User: The target is dihydrofolate reductase from Phreatobacter.

Target sequence: MTPIVLIAAVAANGAIGRDNHLLWRLKSDMAHFRAATAGLPLVMGRKTFESFGGKPLPTRLNIVASRQPGLSLPGAVVTGSLEAALAIAHAEALRSGAPEIAVLGGADIYAQAMPRADRLLITHVDAEPEADAFFPAIDPAIWTAETGTEHPAGPGDDHPFRVVAYRRTSGGTPHGAAQGPDTSPR

Starting minibinder: SEEERFKRFLVVVREISKAMSKSEEVVQALLKYLKIVIRDIRKRGYSEEEIIEAAKKEVKEYYESRNIPGGEEFAKKVLSKVVEVIKKVYSEN

Predicted starting complex, target first:
């Protein structure tokens, strides 16, 4: 399976959204997001696709995982599950030579994908808004933070933020055997 | 270019073969995606027969290289589903 990266902007309280709306405006993070996803197959939920304006992000295969029967989203490939979405994304990555599959949320998709993820690329936003959608806990026993990049709030940024890449500490398995909790590197 | 697009078709056929014994949902999702891929190949002037022959070769190589128990029956099922999609696309317009 092609390596999986979860890409998210996450508040200090874990918040990622409220009522299907962005919690902030971070113009500088938009450039980072575009660079980080360049050439990657994109996997997301319906609400996340619609938050981009209901149109595919250009130049990349957009794959939507949704259980909604009969759902059609022009410019995206709609599938019935995360497993199906990842299978299509993997086939595209094999064709294109893309090094990763990017998972873009929302909360349910992140929660389902976390056990399978190899990397997290997190924009930590210096804010604590009220929210109804949250990113899964980033367990420090599983995830090792790499050197992060600090971003003071520039023009068009509502908050300062820090971009941190996390890598799973396990040497070969995204999650461990059924014996005991998988809190050790594998 | 054209080699890349034909490669996408063959990669998807191989992933269908891999999924055939594991998940009907994944097989159906990949067949839906394959339909899109075949439409692009048809626009570029490849014949129905060329694509069917390429699919036969890919499926045979997958099952033979892996020595899968019951592989001949899985290969027949994969090819039946893939050929059905090919014929459906080539019957459009």
């Amino acid at each position: 399976m092609t390596p999986i990266v979860l890409i998210a902007a996450v508040a200090a309280n874990g918040a990622i959204g409220r009522d299907n709306h962005l919690l902030w405006r971070l113009k500088s993070d938009m450039a980072h997001f575009r660079a980080a996803t360049a050439g990657l197959p994109l996997v997301m939920g319906r609400k996340t696709f619609e938050s981009f304006g209901g149109k595919p992000l250009p130049t990349r295969l957009n794959i939507v995982a949704s259980r909604q029967p009969g759902l059609s989203l022009p410019g995206a490939v709609v599938t019935g599950s995360l497993e199906a979405a990842l299978a299509i994304a993997h086939a595209e990555a094999l064709r294109s030579g893309a090094p990763e599959i990017a998972v873009l949320g929302g909360a349910d998709i992140y929660a389902q994908a976390m056990p399978r993820a190899d990397r997290l690329l997190i924009t930590h936003v210096d804010a604590e808004p009220e929210a109804d959608a949250f990113f899964p806990a980033i367990d420090p026993a599983i995830w090792t933070a790499e050197t992060g990049t600090e971003h003071p709030a520039g023009p068009g940024d509502d908050h300062p933020f820090r971009v941190v890449a996390y890598r799973r500490t396990s040497g070969g398995t995204p999650h461990g055997a059924a014996q005991g909790p998988d809190t050790s590197p594998r | 270019s054209e080699e890349e697009r034909f490669k996408r078709f063959l990669v998807v056929v191989r992933e269908i073969s891999k999924a055939m014994s594991k998940s009907e949902e994944v097989v159906q999702a990949l067949l839906k995606y394959l339909k899109i891929v075949i439409r692009d190949i048809r626009k570029r002037g490849y014949s129905e027969e060329e694509i069917i022959e390429a699919a036969k070769k890919e499926v045979k190589e997958y099952y033979e290289s892996r020595n899968i128990p019951g592989g001949e029956e899985f290969a027949k099922k994969v090819l039946s589903k893939v050929v059905e999609v090919i014929k459906k696309v080539y019957s459009e317009n």

All structures, and all verdicts on whether a change helps, harms or leaves binding alone, are computed rather than measured.

Glu15, in the binder's first helix, only grazes the target's His90, Ala91 and Leu94. Summarise the binding consequence of Glu15Arg.

Reply: Greatly reduced binding is predicted, so the starting design remains the parent. The arginine rests against the target's His90, but that closer contact brings no benefit. Reversing the charge and lengthening the side chain may suit this patch poorly, though the contacts do not reveal the cause.

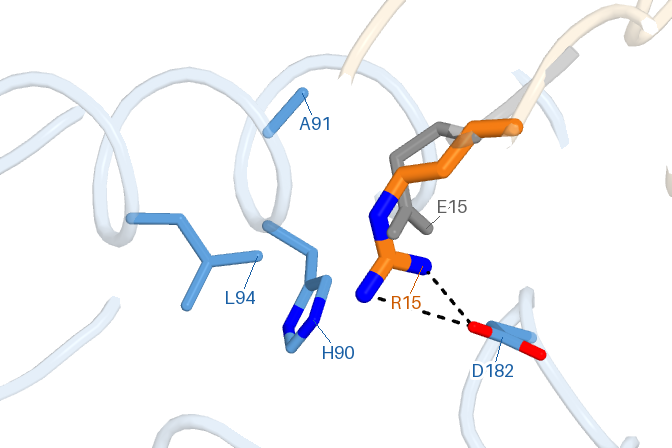
Glu15Arg beside the target's His90, Ala91 and Leu94, with the old side chain in gray, the new one in orange and target residues in blue. The close-ups each come from a single predicted structure, whose polar contacts are dashed; the text follows the consensus of the predictions, so the two can differ.

User: Val12, on the same helix, lightly brushes the target's Ala91. Is the Val12Tyr mutant predicted to bind more strongly?

Reply: No, it is predicted to bind far more weakly, and the change is dropped. The tyrosine lies against the target's Ala91 and hydrogen-bonds to the backbone of Ile88 and Glu92. A large ring may be hard to fit so close to the target's helix, at a cost that the new bonds do not repay.

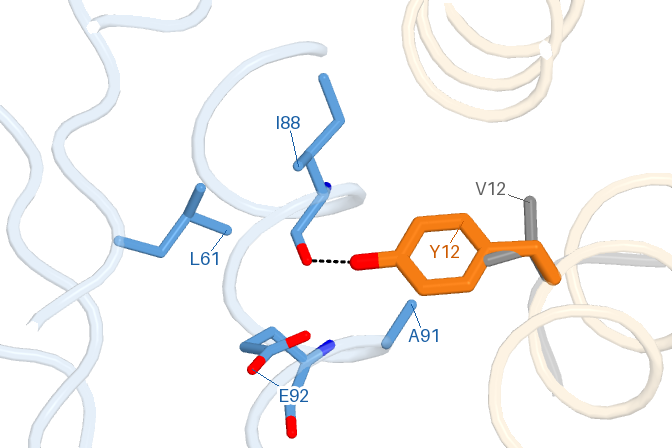
Val12Tyr with the target's Leu61, Ile88, Ala91 and Glu92.

User: Lys32, in the binder's second helix, hydrogen-bonds to the backbone of the target's Val78. Is Lys32Gln an upgrade or a downgrade?

Reply: A predicted upgrade, and this mutant becomes the parent. Gln32 has no lasting contact with the target here, but the binder's Glu15 now settles against the target's Ala91, and its Val26 against Ala87. Removing the positive charge may let the helices seat more comfortably.

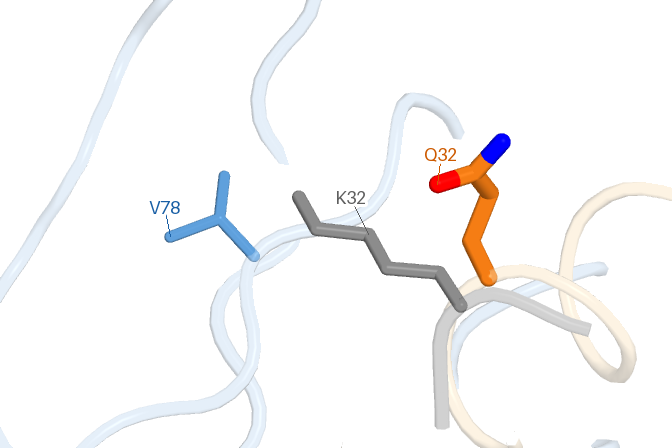
Lys32Gln near the target's Val78.

User: Glu25, in the second helix, hydrogen-bonds to Ser81 in a target loop. What does Glu25Leu do to binding?

Reply: Predicted binding falls sharply, so Glu25 stays. The leucine only skims the target's Glu83, and its hydrocarbon side chain cannot hydrogen-bond to Ser81. The likely problem is that a polar link is lost with almost no hydrophobic packing in return.

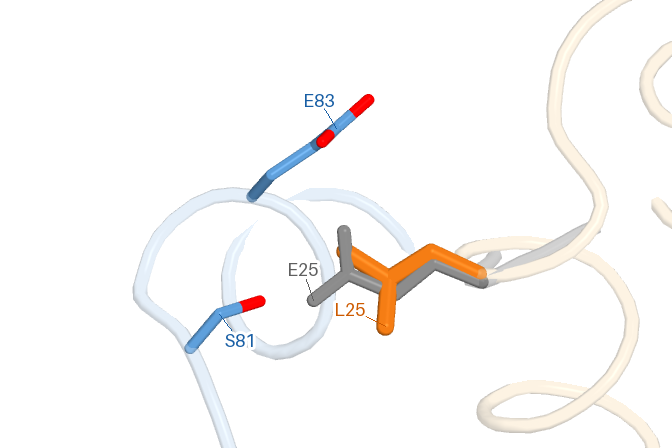
Glu25Leu with the target's Ser81 and Glu83.

User: Ala29, a turn further along the binder's helix, sits against the target's Ala84. Is Ala29Arg expected to bind more strongly?

Reply: No, it is expected to bind much more weakly, and the parent is kept. The mutant cannot be placed reliably on the target, so its contacts are unknown. Two alanines in contact imply a narrow gap, which probably has no room for a long, charged side chain.

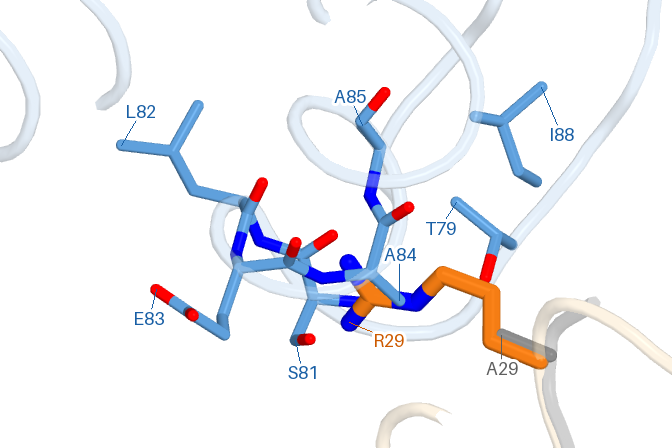
Ala29Arg laid onto the parent's pose, among target residues including Thr79, Ala84 and Ile88.

User: Glu4, early in the binder's first helix, has no stable contact with the target. Is Glu4Asp an upgrade or a downgrade?

Reply: Neither; the prediction is a sideways move, and Glu4 stays. Aspartate also finds no steady partner. Shortening a side chain while keeping its charge presumably matters little outside the contact surface.

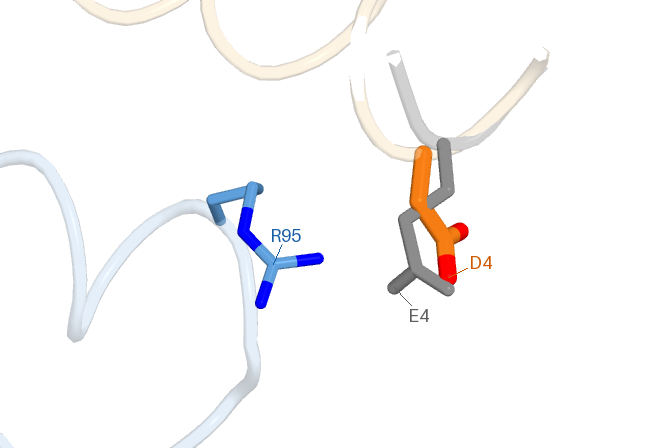
Glu4Asp with the target's Arg95.

User: Phe9, in the first helix, also lacks a steady target contact. Summarise the effect of Phe9Ser.

Reply: Enhanced binding is predicted, so the parent now carries Phe9Ser along with Lys32Gln. Ser9 only just reaches the target's Arg95, but contacts shift elsewhere. The binder's Arg8 gains a hydrogen bond to the backbone of Arg95, while its Glu25 and Ala29 pick up packing against the target's Ala84 and Ile88, respectively. In exchange, the binder's Lys7 loses its packing and backbone hydrogen bond with Arg95, and Arg8 gives up a salt bridge to the target's Glu92. Removing the bulky ring probably helps indirectly, by changing how the binder sits.

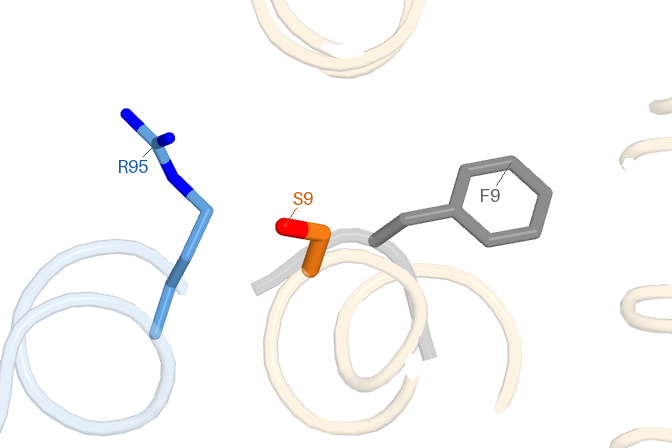
Phe9Ser near the target's Arg95, with the old binder laid onto the new pose.

User: In this parent, the binder's Gln32 does hydrogen-bond to the backbone of the target's Val78. Is Gln32Glu predicted to bind more strongly?

Reply: No, predicted binding is comparable, and Gln32 is retained. Glutamate holds no steady contact, and the binder's Ala29 loses its packing against the target's Ala84. The bond to Val78 therefore looks dispensable, which fits the idea that Lys32Gln helps mainly by removing lysine.

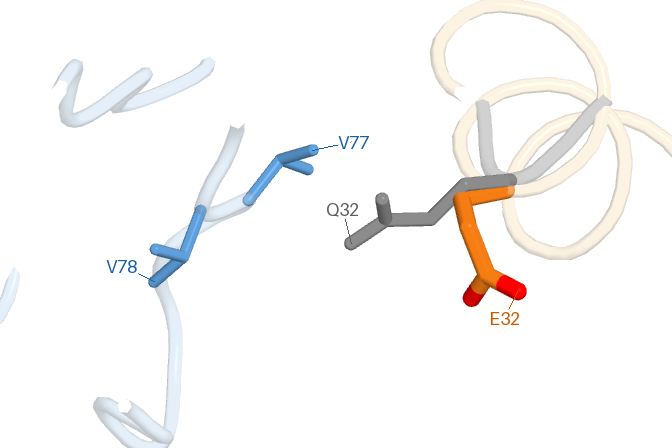
Gln32Glu beside the target's Val77 and Val78.

User: Val26, in the second helix, leans on the target's Glu83. Is Val26Asn a step up or down?

Reply: Neither, as modelled, so the parent stands. Asparagine makes only glancing contact with the target's Glu83, Ala84 and Ala87. Since a polar residue of similar size does about as well, hydrophobic packing here probably contributes little.

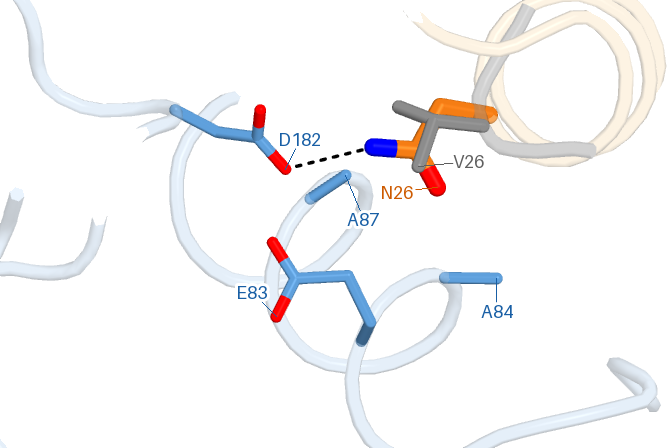
Val26Asn with the target's Glu83, Ala84 and Ala87.

User: Val11, in the first helix, rests against the target's Leu94. What is the binding consequence of Val11Phe?

Reply: Predicted binding is essentially unaltered, and valine stays. Phenylalanine meets the same leucine, while the binder's Ser9 and Glu15 gain packing against the target's Arg95 and His90, respectively. The site seems open enough for a ring without rewarding the extra bulk.

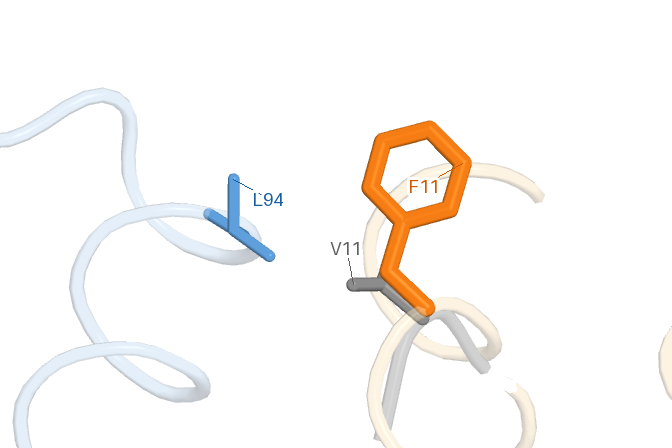
Val11Phe beside the target's Leu94.

User: The binder's Ala29 nestles against the target's Ala84 and Ile88. Is Ala29Ser expected to bind more strongly?

Reply: No, it is expected to bind about equally, so alanine is kept. Serine still touches Ile88 and hydrogen-bonds to the target's Thr79, perhaps offsetting the lost packing with Ala84. Set beside the arginine mutant, this suggests that small size matters more here than being nonpolar.

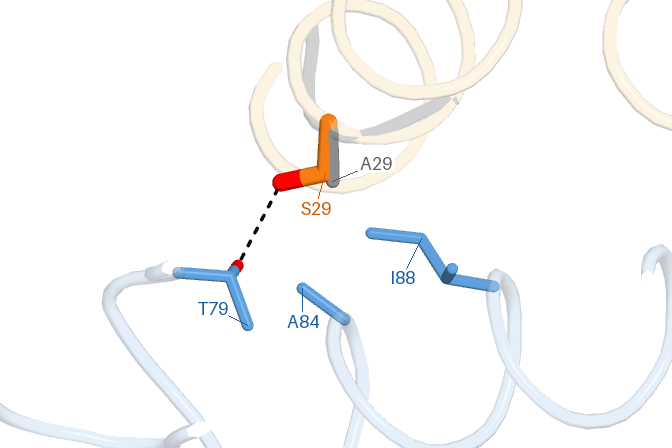
Ala29Ser with the target's Thr79, Ala84 and Ile88.

User: Ile51, in the binder's third helix, has no persistent target contact. Is Ile51Val an upgrade or a downgrade?

Reply: Neither; it is computed to be a sideways move and is not carried forward. Valine is likewise away from the target, and the binder's fold presumably tolerates having one carbon fewer there.

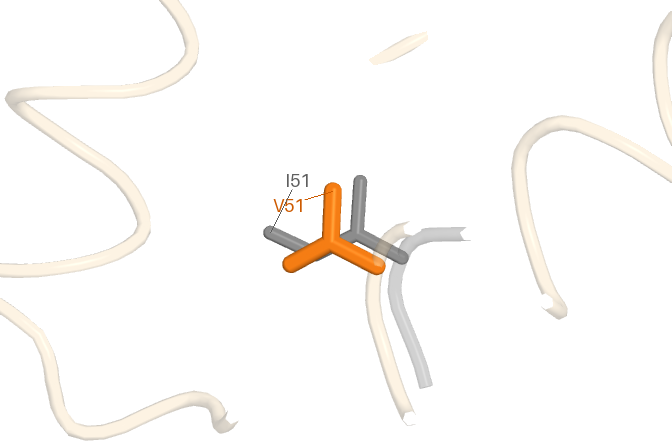
Ile51Val, with no target residue near enough to be drawn.

User: The binder's Glu25 hydrogen-bonds to the target's Ser81 and lies against Ala84. Summarise the effect of Glu25Gln.

Reply: Binding is predicted to be much the same, and the parent is unchanged. Glutamine loses the packing with Ala84 but preserves the bond to Ser81. Given how poorly leucine fares, the position appears to need a hydrogen-bonding group, with the negative charge optional.

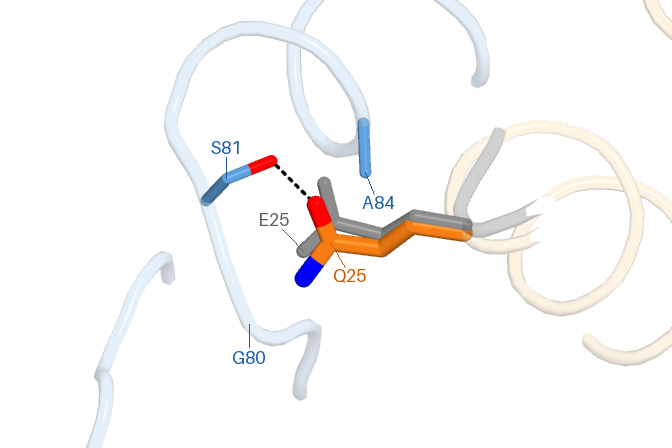
Glu25Gln with the target's Gly80, Ser81 and Ala84.

User: Returning to the binder's Val11 and its contact with the target's Leu94, is Val11Met predicted to bind more strongly?

Reply: No, the prediction is comparable, so Val11 remains. Methionine keeps the Leu94 contact. Elsewhere, the binder's Ser9 presses against the target's Arg95, and its Glu25 forms a salt bridge with the target's Arg67, with no net gain. Valine, phenylalanine and methionine all seem to cover Leu94 adequately.

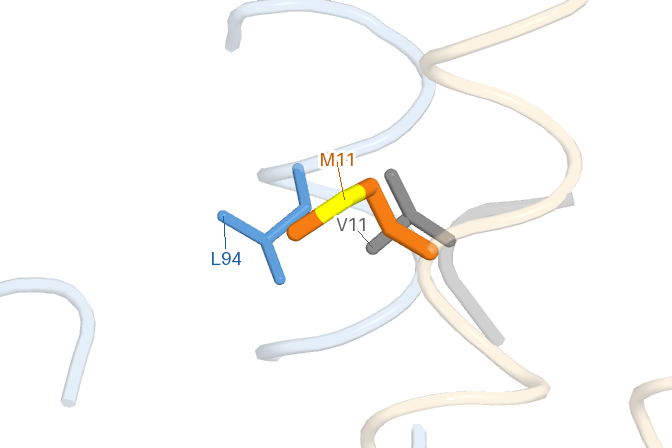
Val11Met beside the target's Leu94.

User: Val37, in the second helix, lies against the target's Arg95. Is Val37Ile an upgrade or a downgrade?

Reply: Neither; predicted binding holds level, and valine stays. Isoleucine keeps that packing, and the binder's Arg8 gains a hydrogen bond to the backbone of the target's Leu94. However, Arg95 loses its hydrogen bond with the binder's Tyr33 and its salt bridge with the binder's Asp40. The larger side chain may nudge the arginine, trading one set of contacts for another.

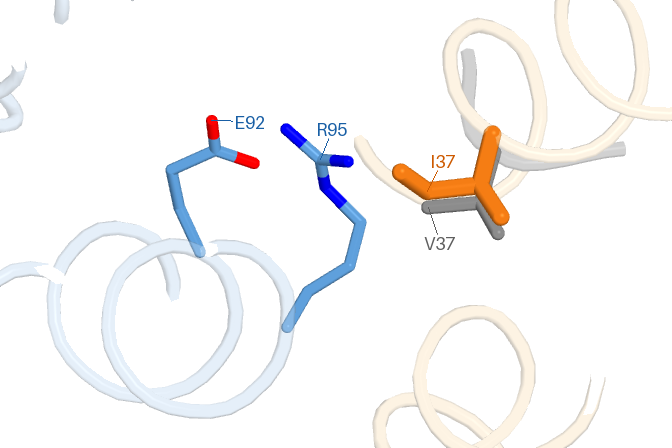
Val37Ile with the target's Glu92 and Arg95.

User: Which design comes out best overall?

Reply: The parent carrying Phe9Ser and Lys32Gln, which is predicted to bind far better than the starting design.

Its sequence: SEEERFKRSLVVVREISKAMSKSEEVVQALLQYLKIVIRDIRKRGYSEEEIIEAAKKEVKEYYESRNIPGGEEFAKKVLSKVVEVIKKVYSEN

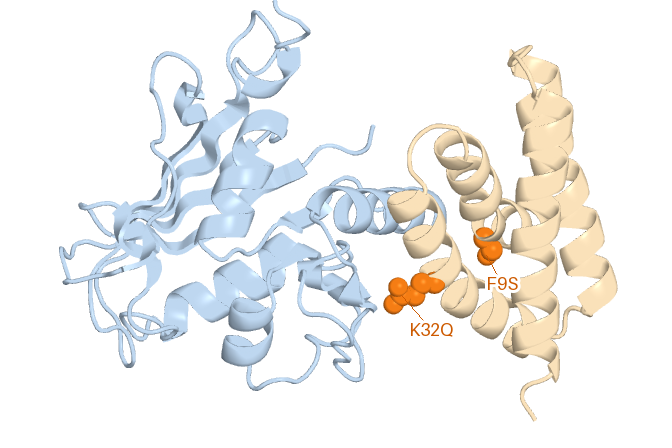
The whole final complex, with the target in pale blue, the binder in pale orange and the side chains from Phe9Ser and Lys32Gln as orange spheres.

User: What does this target want from a binder?

Reply: The predictions favor two binder helices covering the target's helix from Glu83 to Arg95 and the strand and loop just before it. The binder's second helix carries most of the interface. It does best with a hydrogen-bonding residue at position 25, glutamate or glutamine, for the target's Ser81, and a small one at 29, alanine or serine, facing the target's Ala84 and Ile88.

The binder's Leu30 covers the target's Ala87 and Ile88. Its Tyr33 spans the target's Leu61, Ile88, Ala91 and Glu92 and hydrogen-bonds to Glu92 and Arg95. That arginine is also held by the binder's Arg8, Val37 and Asp40. Isoleucine serves as well at 37, while the case for Arg8, Leu30, Tyr33 and Asp40 rests on modelled contacts alone, since none is varied.

Binder position 11 accepts hydrophobic side chains of several sizes against the target's Leu94, and position 26 takes valine or asparagine. The predictions prefer serine to phenylalanine at 9 and glutamine to lysine at 32, where glutamate is also tolerated. They argue against arginine at 15 or 29, tyrosine at 12 and leucine at 25, and against assuming that added contacts mean a better fit.